Student: The target is a Bacillaceae transcriptional regulator: MNILICSLLKGYIIRRKLRERIIMLKSKIKIRLAELDMKQQDLAEELGVTKQSLNAWVNGRSIPTLEMAFKIAVKLDCTVDDLFTYTED
The starting antibody Fv is: VH: QVQLVESGGNVVQPGRSLRLSCTASGFTFSKHQMHWVRQAPDKGLEWVAIINRDGVAIFYADSVKGRFTISRDNSKDTLYLQMNSLRAEDTAVYYCAKQKRGKRAYFYMDVWGQGTTVTVSS VL: DIQMTQSPSTLSASVGDRVTITCRASQSIRDYLAWYQQKPGKAPKLLIYKASTLQSGVPSRFSGSGSGTEFTLTISGLQPDDFATYYCQQTLLWVTFGQGTKVEIK

The two are predicted to dock like this:
């Protein structure tokens, strides 16, 4: 197997495992935005974060800090438990 | 109907502490984010603090950080403001306010109490 | 922080007049603005939220307009009950109030 192909496969496997871990934590931010008639882009601006960062949290590609999660909850008039669910498996 | 009643305002010396209470009625207190707003004599309104429904997400204006603590007891339908290290600049009428709920109702305050007066003087 | 500046600070008017109060934000707040009325010795009362939406129970002579950095509150046909101080409030980055505009009897 070519060294370049092997390195690309290792990168793919690492990224896939990270995504699998994050998928166990499900975001409900998009649902809450719809309840409030608020755009995801507008939330990013209100939080002072990039659209890319917020999109990653919404889609489970990354996890906000706990401090940011509380900030999001206050901005969306809810609790952190309203915004995230965690399920093992 | 929907009502907020503040109490605990007093005349105190600088450096002392005071605890304000705000009792809610006529709505489900535990479903609402709450604010404290103050107004110095002959001055405008100054936002002080917000607390979320379950009391665990709290944010303060810079002028009171480290000295004031907002809290709530949802079993008593009561909001609190603990004020420590009081200064002359803290002299004001203190209002509690209910945040409006619903679509596009971001931090708008639709119900206010009558206020309680805090005077900090020598 | 977002600074909110109201003008004028004081305005003298007669019953029946059309009154306009201006509020300017130090940066764009889109439509994240409210107007409050406060009478002496009383708590503020929400008049308008989201820049132009009338709060329930507020008379239709009150109207709000604007977006971005400049907003106006208009009272068409001023009534005796309208002599009060008016505050704007931004809600985009936490909460900031304007310094107030007092509407007095001429």
């Amino acid at each position: 197997m070519n060294i370049l192909i092997c390195s690309l496969l290792k990168g793919y496997i690492i990224r896939r495992k990270l995504r699998e871990r994050i998928i166990m934590l499900k975001s409900k931010i998009k649902i809450r935005l719809a309840e409030l008639d608020m755009k995801q882009q507008d939330l990013a601006e209100e939080l002072g974060v990039t659209k890319q960062s917020l999109n990653a949290w919404v889609n489970g590609r990354s996890i906000p800090t706990l401090e940011m999660a509380f900030k999001i909850a206050v901005k969306l008039d809810c609790t952190v438990d309203d915004l995230f669910t965690y399920t093992e498996d | 109907q929907v009502q907020l009643v503040e109490s605990g305002g007093n005349v105190v010396q600088p450096g002392r502490s005071l605890r304000l209470s705000c009792t809610a009625s006529g709505f489900t207190f535990s479903k609402h984010q709450m604010h404290w707003v103050r107004q110095a004599p002959d001055k405008g309104l100054e936002w002080v603090a917000i607390i979320n429904r379950d009391g665990v997400a709290i944010f303060y204006a810079d002028s009171v950080k480290g000295r004031f603590t907002i809290s709530r007891d949802n079993s008593k339908d009561t909001l609190y403001l603990q004020m420590n290290s009081l200064r002359a600049e803290d002299t004001a009428v203190y209002y509690c306010a209910k945040q409006k709920r619903g679509k596009r109702a971001y931090f708008y305050m639709d119900v206010w109490g009558q206020g309680t007066t805090v005077t900090v003087s020598s | 922080d977002i600074q909110m500046t109201q003008s004028p600070s004081t305005l003298s008017a007669s019953v029946g007049d059309r009154v306009t109060i201006t509020c300017r934000a130090s940066q764009s707040i889109r439509d994240y603005l409210a107007w409050y009325q406060q009478k002496p010795g009383k708590a503020p009362k929400l008049l308008i939220y989201k820049a132009s939406t009338l709060q329930s129970g507020v008379p239709s002579r009150f109207s709000g307009s604007g977006s971005g950095t400049e907003f106006t509150l208009t009272i068409s046909g001023l009534q005796p009950d309208d002599f009060a101080t008016y505050y704007c409030q931004q809600t985009l980055l936490w909460v900031t109030f304007g310094q107030g505009t007092k509407v007095e009897i001429k």
Where do they meet?

Tutor: Around target F70, K71, V74 and K75, the L36–M38 stretch, and acidic D42, E45, E46 and D77. Binder residues carry HC or LC for heavy or light chain, numbered sequentially along each; unprefixed residues are the target's. All structures and binding changes here are computed, not measured.

Student: What does HC N52G/Y106R do?

Tutor: It comes out ahead in the prediction and becomes the running best. In CDR-H3, arginine keeps the tyrosine's packing on M38 and adds a salt bridge to E46, plausibly suiting this acidic surface. Glycine gives up only faint contacts, though neither substitution is tested alone.

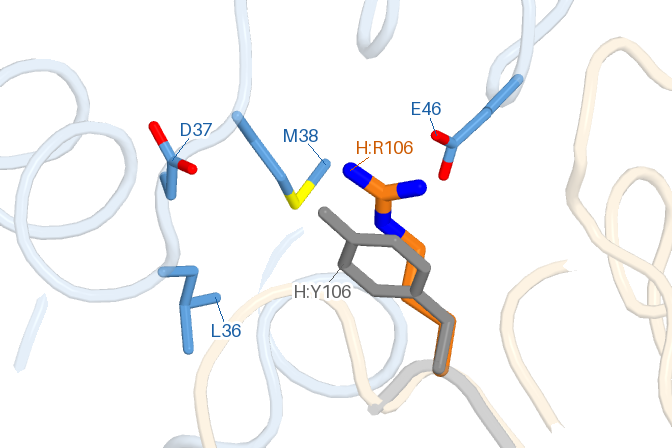
HC Y106R near L36, D37, M38 and E46, with the old side chain gray, the new orange and target residues blue. Here and below, any dashes link polar atoms that lie close in one sampled model; the discussion ignores those that don't recur across predictions.

Student: And HC D54N/R104L/R106V?

Tutor: That falls far behind in the prediction. Valine loses the E46 salt bridge and only grazes M38, while leucine loses the backbone hydrogen bond to L36. Removing positive charge beside acidic residues probably hurts.

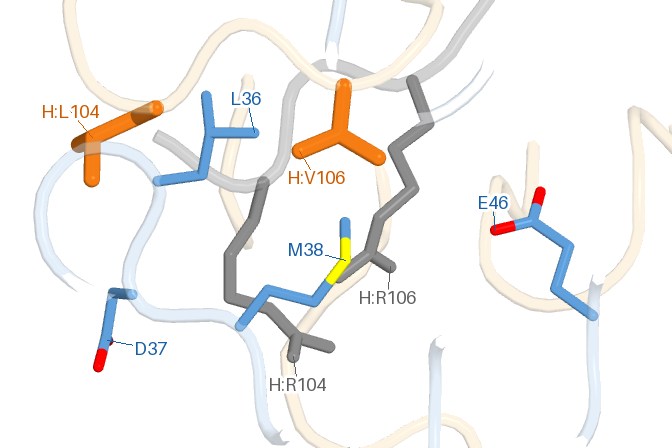
HC R106V/R104L beside L36, D37, M38 and E46.

Student: What about HC Q33N/F59G with LC R30L?

Tutor: It comes out far behind, with no reliable predicted pose. HC Q33 had hydrogen-bonded to V74's backbone, HC F59 rested on K71 and V74, and LC R30 paired with D42 and E45. Any of these could matter.

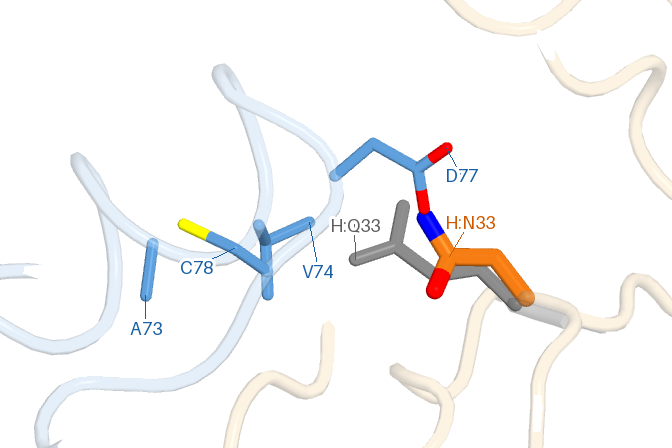
HC Q33N overlaid near A73, V74, D77 and C78.

Student: How does HC K103R/F107W fare?

Tutor: The prediction puts it behind. Both retain their packing, and tryptophan adds a hydrogen bond to V74's backbone. However, HC R104 loses L36 and D37, and LC W94 loses V74, so the extra bulk may displace neighbors.

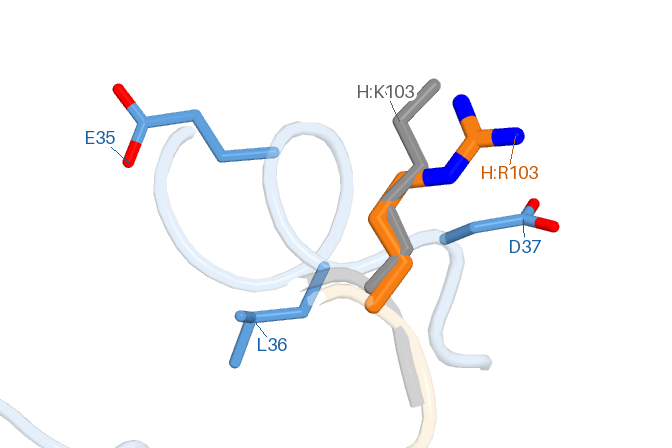
HC K103R beside E35, L36 and D37.

Student: HC D54S/G102N with LC L92D?

Tutor: Far behind in the prediction, and docked differently. LC L92 had packed on E46; the aspartate instead pairs with K28, while the serine bonds to D37. Repulsion from E46 could explain the move.

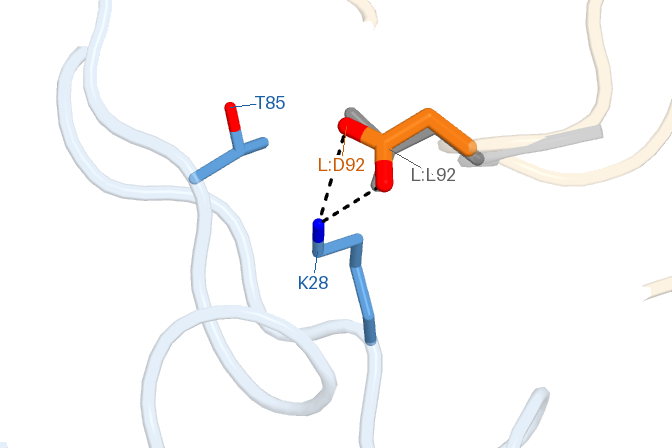
LC L92D overlaid near K28 and T85.

Student: What happens with HC R53K/F107N?

Tutor: This variant comes out behind in the prediction. Lysine preserves the D77 salt bridge, but asparagine abandons the ring's packing on V74 and K75, the likelier cost.

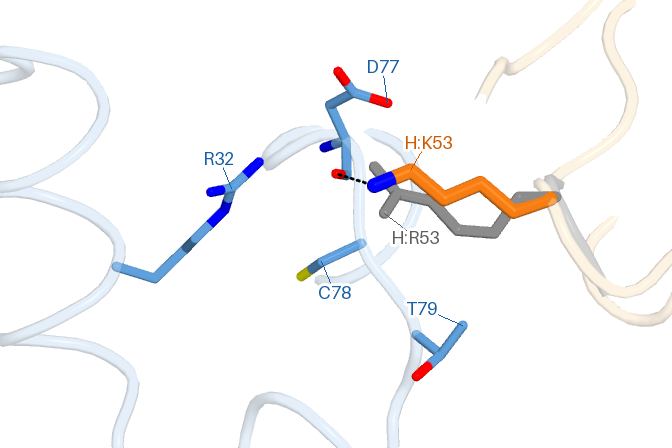
HC R53K among R32, D77, C78 and T79.

Student: And HC F59T/R104G with LC L93A?

Tutor: It lands behind in the prediction. Threonine loses K71 and V74, glycine loses the L36 hydrogen bond and D37 packing, and alanine drops faint contacts. The smaller side chains seem to leave the surface poorly covered.

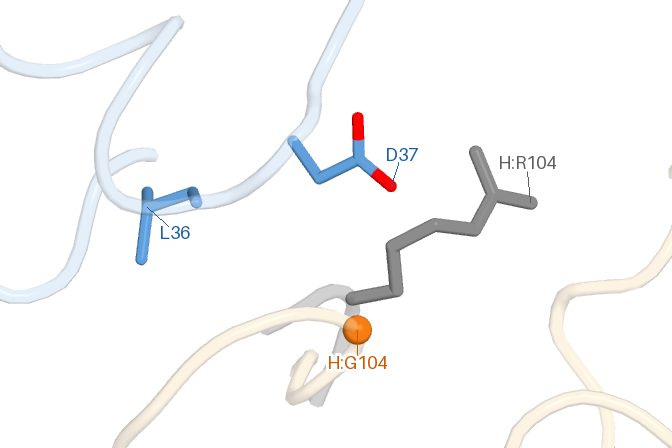
HC R104G beside L36 and D37.

Student: What of HC Q33G/K100V with LC Y32F?

Tutor: The prediction leaves it far behind, without a dependable pose. Glycine cannot supply the glutamine's hydrogen bond to V74, and phenylalanine lacks the hydroxyl that bonded to E46. Their separate costs are unknown.

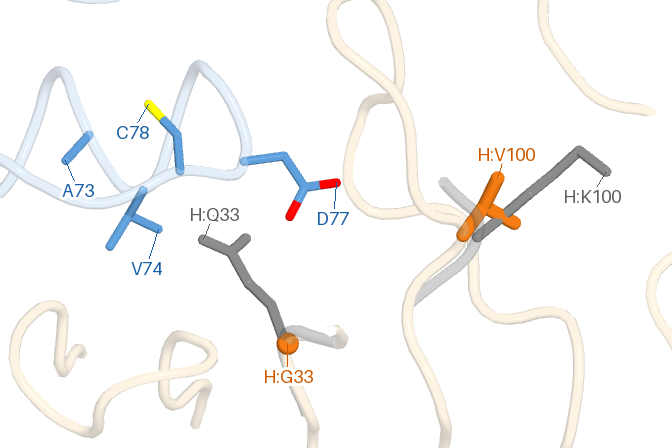
HC Q33G/K100V overlaid near A73, V74, D77 and C78.

Student: HC I58K with LC L92F?

Tutor: This pair comes out ahead in the prediction and is carried forward. In CDR-L3, phenylalanine covers E45 as well as E46, although the backbone hydrogen bond to K75 drops out. The lysine makes no stable contact, but neighboring HC F59 gains F70. Broader packing may explain the gain.

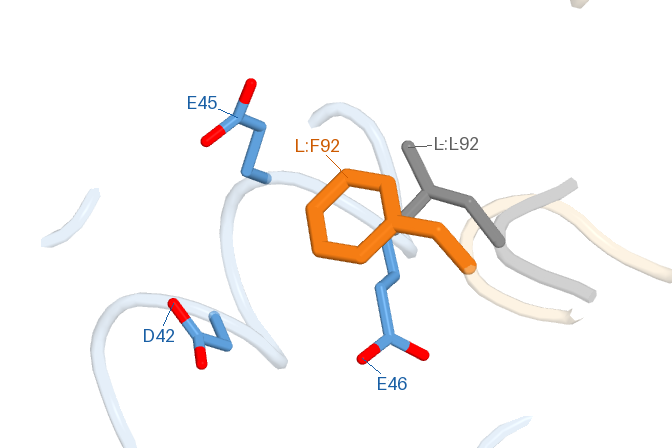
LC L92F beside D42, E45 and E46.

Student: How about HC F59I/F107L?

Tutor: It ends up behind in the prediction. The rings together covered F70, K71, V74 and K75, and neither replacement holds a contact. Hydrophobicity alone apparently cannot replace their reach and flat shape.

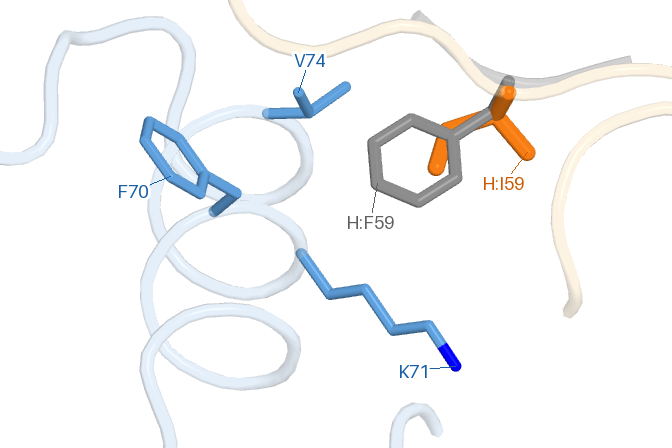
HC F59I beside F70, K71 and V74.

Student: And HC K100L/R104K/Y108F?

Tutor: The prediction places it ahead, making it the running best. Lysine gives up the arginine's L36 and D37 contacts, leucine still just brushes D77, and phenylalanine stays clear of the target. Meanwhile HC R106 trades its E46 salt bridge and a hydrogen bond to K75's backbone for hydrogen bonds to the L36 and D37 backbone. The loop may settle better, but the substitutions' own contacts don't explain the gain.

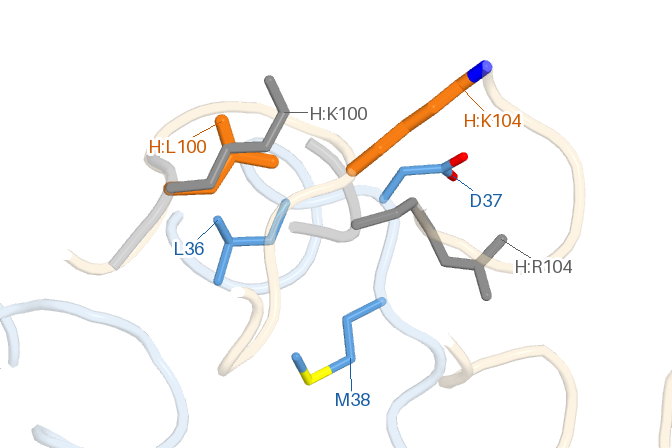
HC R104K/K100L near L36, D37 and M38.

Student: What about HC I50M/K103D with LC W94G?

Tutor: It drops far behind, and no convincing pose is predicted. The original residues packed on V74, D37 and K71, respectively. Aspartate beside D37 should repel, and glycine removes a large ring.

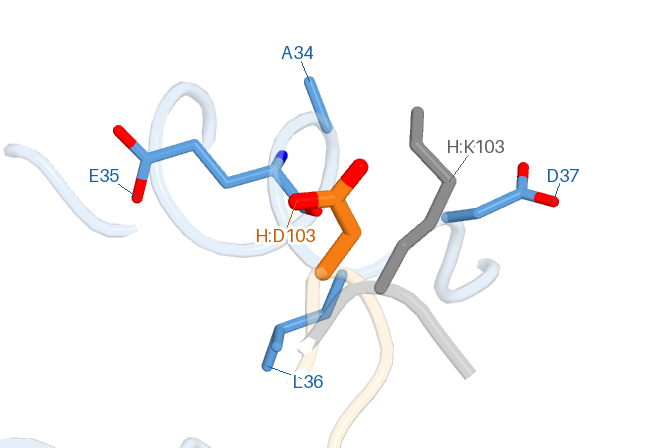
HC K103D overlaid near A34, E35, L36 and D37.

Student: HC R101Y with LC Y32A?

Tutor: That comes out behind in the prediction. Alanine loses the tyrosine's hydrogen bond and packing with E46, while HC position 101 stays peripheral. HC K104 takes over L36 and D37 from HC R106, apparently without compensating.

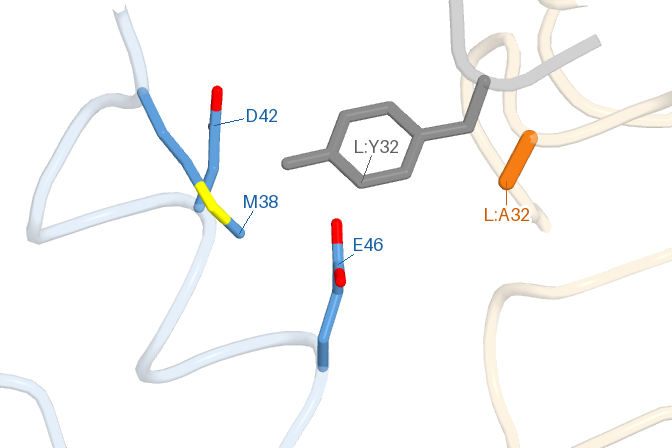
LC Y32A near M38, D42 and E46.

Student: How does HC G102S/K103F/R106S do?

Tutor: In the prediction it finishes far behind. Phenylalanine still packs on D37, but without a complementary charge. Serine at HC 106 loses M38 and the hydrogen bonds to L36 and D37, probably being too short.

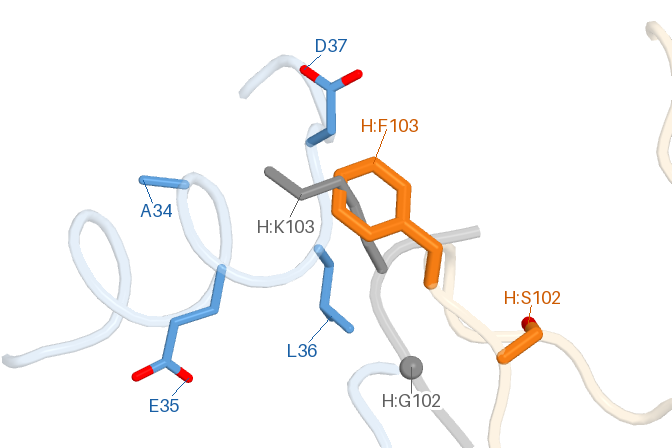
HC K103F/G102S beside A34, E35, L36 and D37.

Student: And LC R30M/L93F?

Tutor: The prediction has it behind. Methionine still touches D42 but cannot form the salt bridges to D42 and E45, suggesting that charge matters here. Phenylalanine also loosens the leucine's packing on E46.

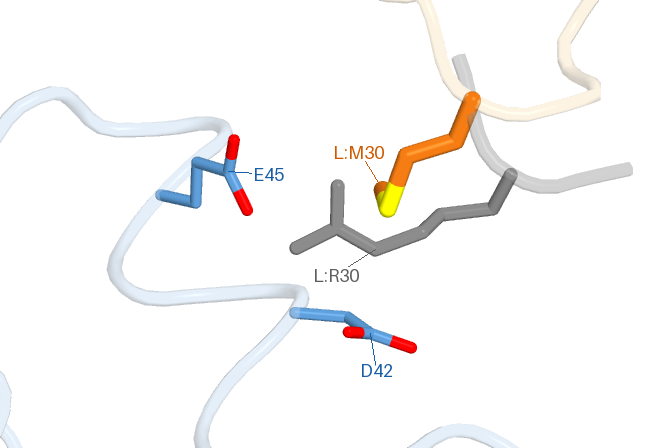
LC R30M beside D42 and E45.

Student: What does HC I50L/V56N/A57V do?

Tutor: It comes out far behind in the prediction, in another pose. These CDR-H2 residues had packed on V74 and F70; now asparagine and valine merely skim K39 and D37. The hydrophobic patch may need a precise fit.

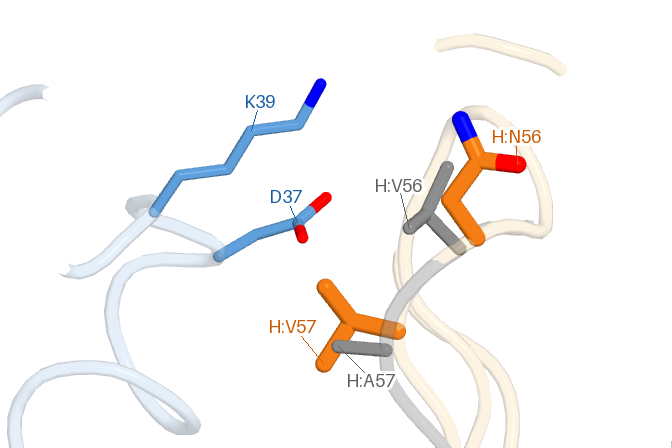
HC A57V/V56N overlaid near D37 and K39.

Student: HC I50L/D54L with LC Y32W?

Tutor: Far behind in the prediction, again with a shifted pose. HC 50 leaves V74, HC 54 moves from T79 to D37, and tryptophan loses E46. HC I50L is common to this variant and the previous one, so isoleucine's branching may matter, though it is never isolated.

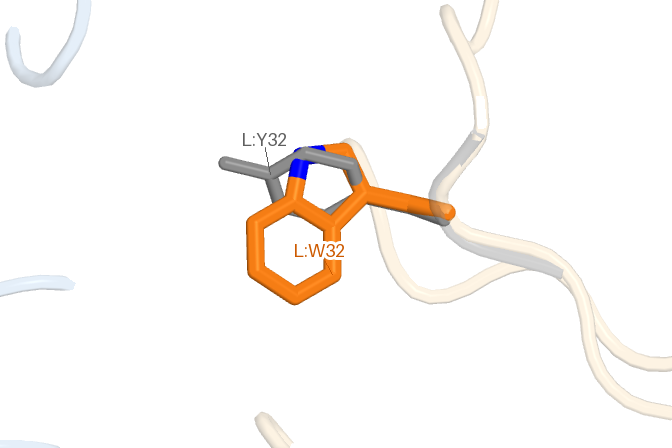
LC Y32W overlaid, with no target residue near enough to draw.

Student: Which design is best overall?

Tutor: The one carrying HC N52G/I58K/K100L/R104K/Y106R/Y108F and LC L92F. It comes out far ahead of the start in the prediction, with a confidently modelled interface: VH: QVQLVESGGNVVQPGRSLRLSCTASGFTFSKHQMHWVRQAPDKGLEWVAIIGRDGVAKFYADSVKGRFTISRDNSKDTLYLQMNSLRAEDTAVYYCAKQLRGKKARFFMDVWGQGTTVTVSS VL: DIQMTQSPSTLSASVGDRVTITCRASQSIRDYLAWYQQKPGKAPKLLIYKASTLQSGVPSRFSGSGSGTEFTLTISGLQPDDFATYYCQQTFLWVTFGQGTKVEIK

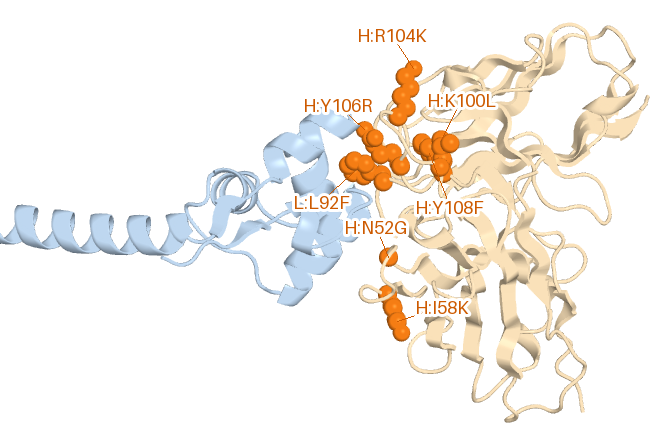
The final complex, with the target pale blue, the binder pale orange and changed side chains as orange spheres.

Student: So what does this target want?

Tutor: The predictions favor phenylalanines at HC 59 and 107 over the patch around V74, supported by small or branched hydrophobic residues at HC 50, 56 and 57, and tryptophan at LC 94. They favor glutamine at HC 33 and tyrosine at LC 32 for hydrogen bonds to V74 and E46, and phenylalanine at LC 92 across E45 and E46. Long, positive side chains suit the acidic surface: LC R30 at D42 and E45, HC K103 at D37, and HC R106 along L36–M38. HC 104 tolerates lysine without a steady contact.

They disfavor shrinking the aromatic anchors, stripping those positive charges, or placing aspartate beside the target's acids. Even conservative swaps deserve caution, and because substitutions come in groups, each single-position preference remains an inference.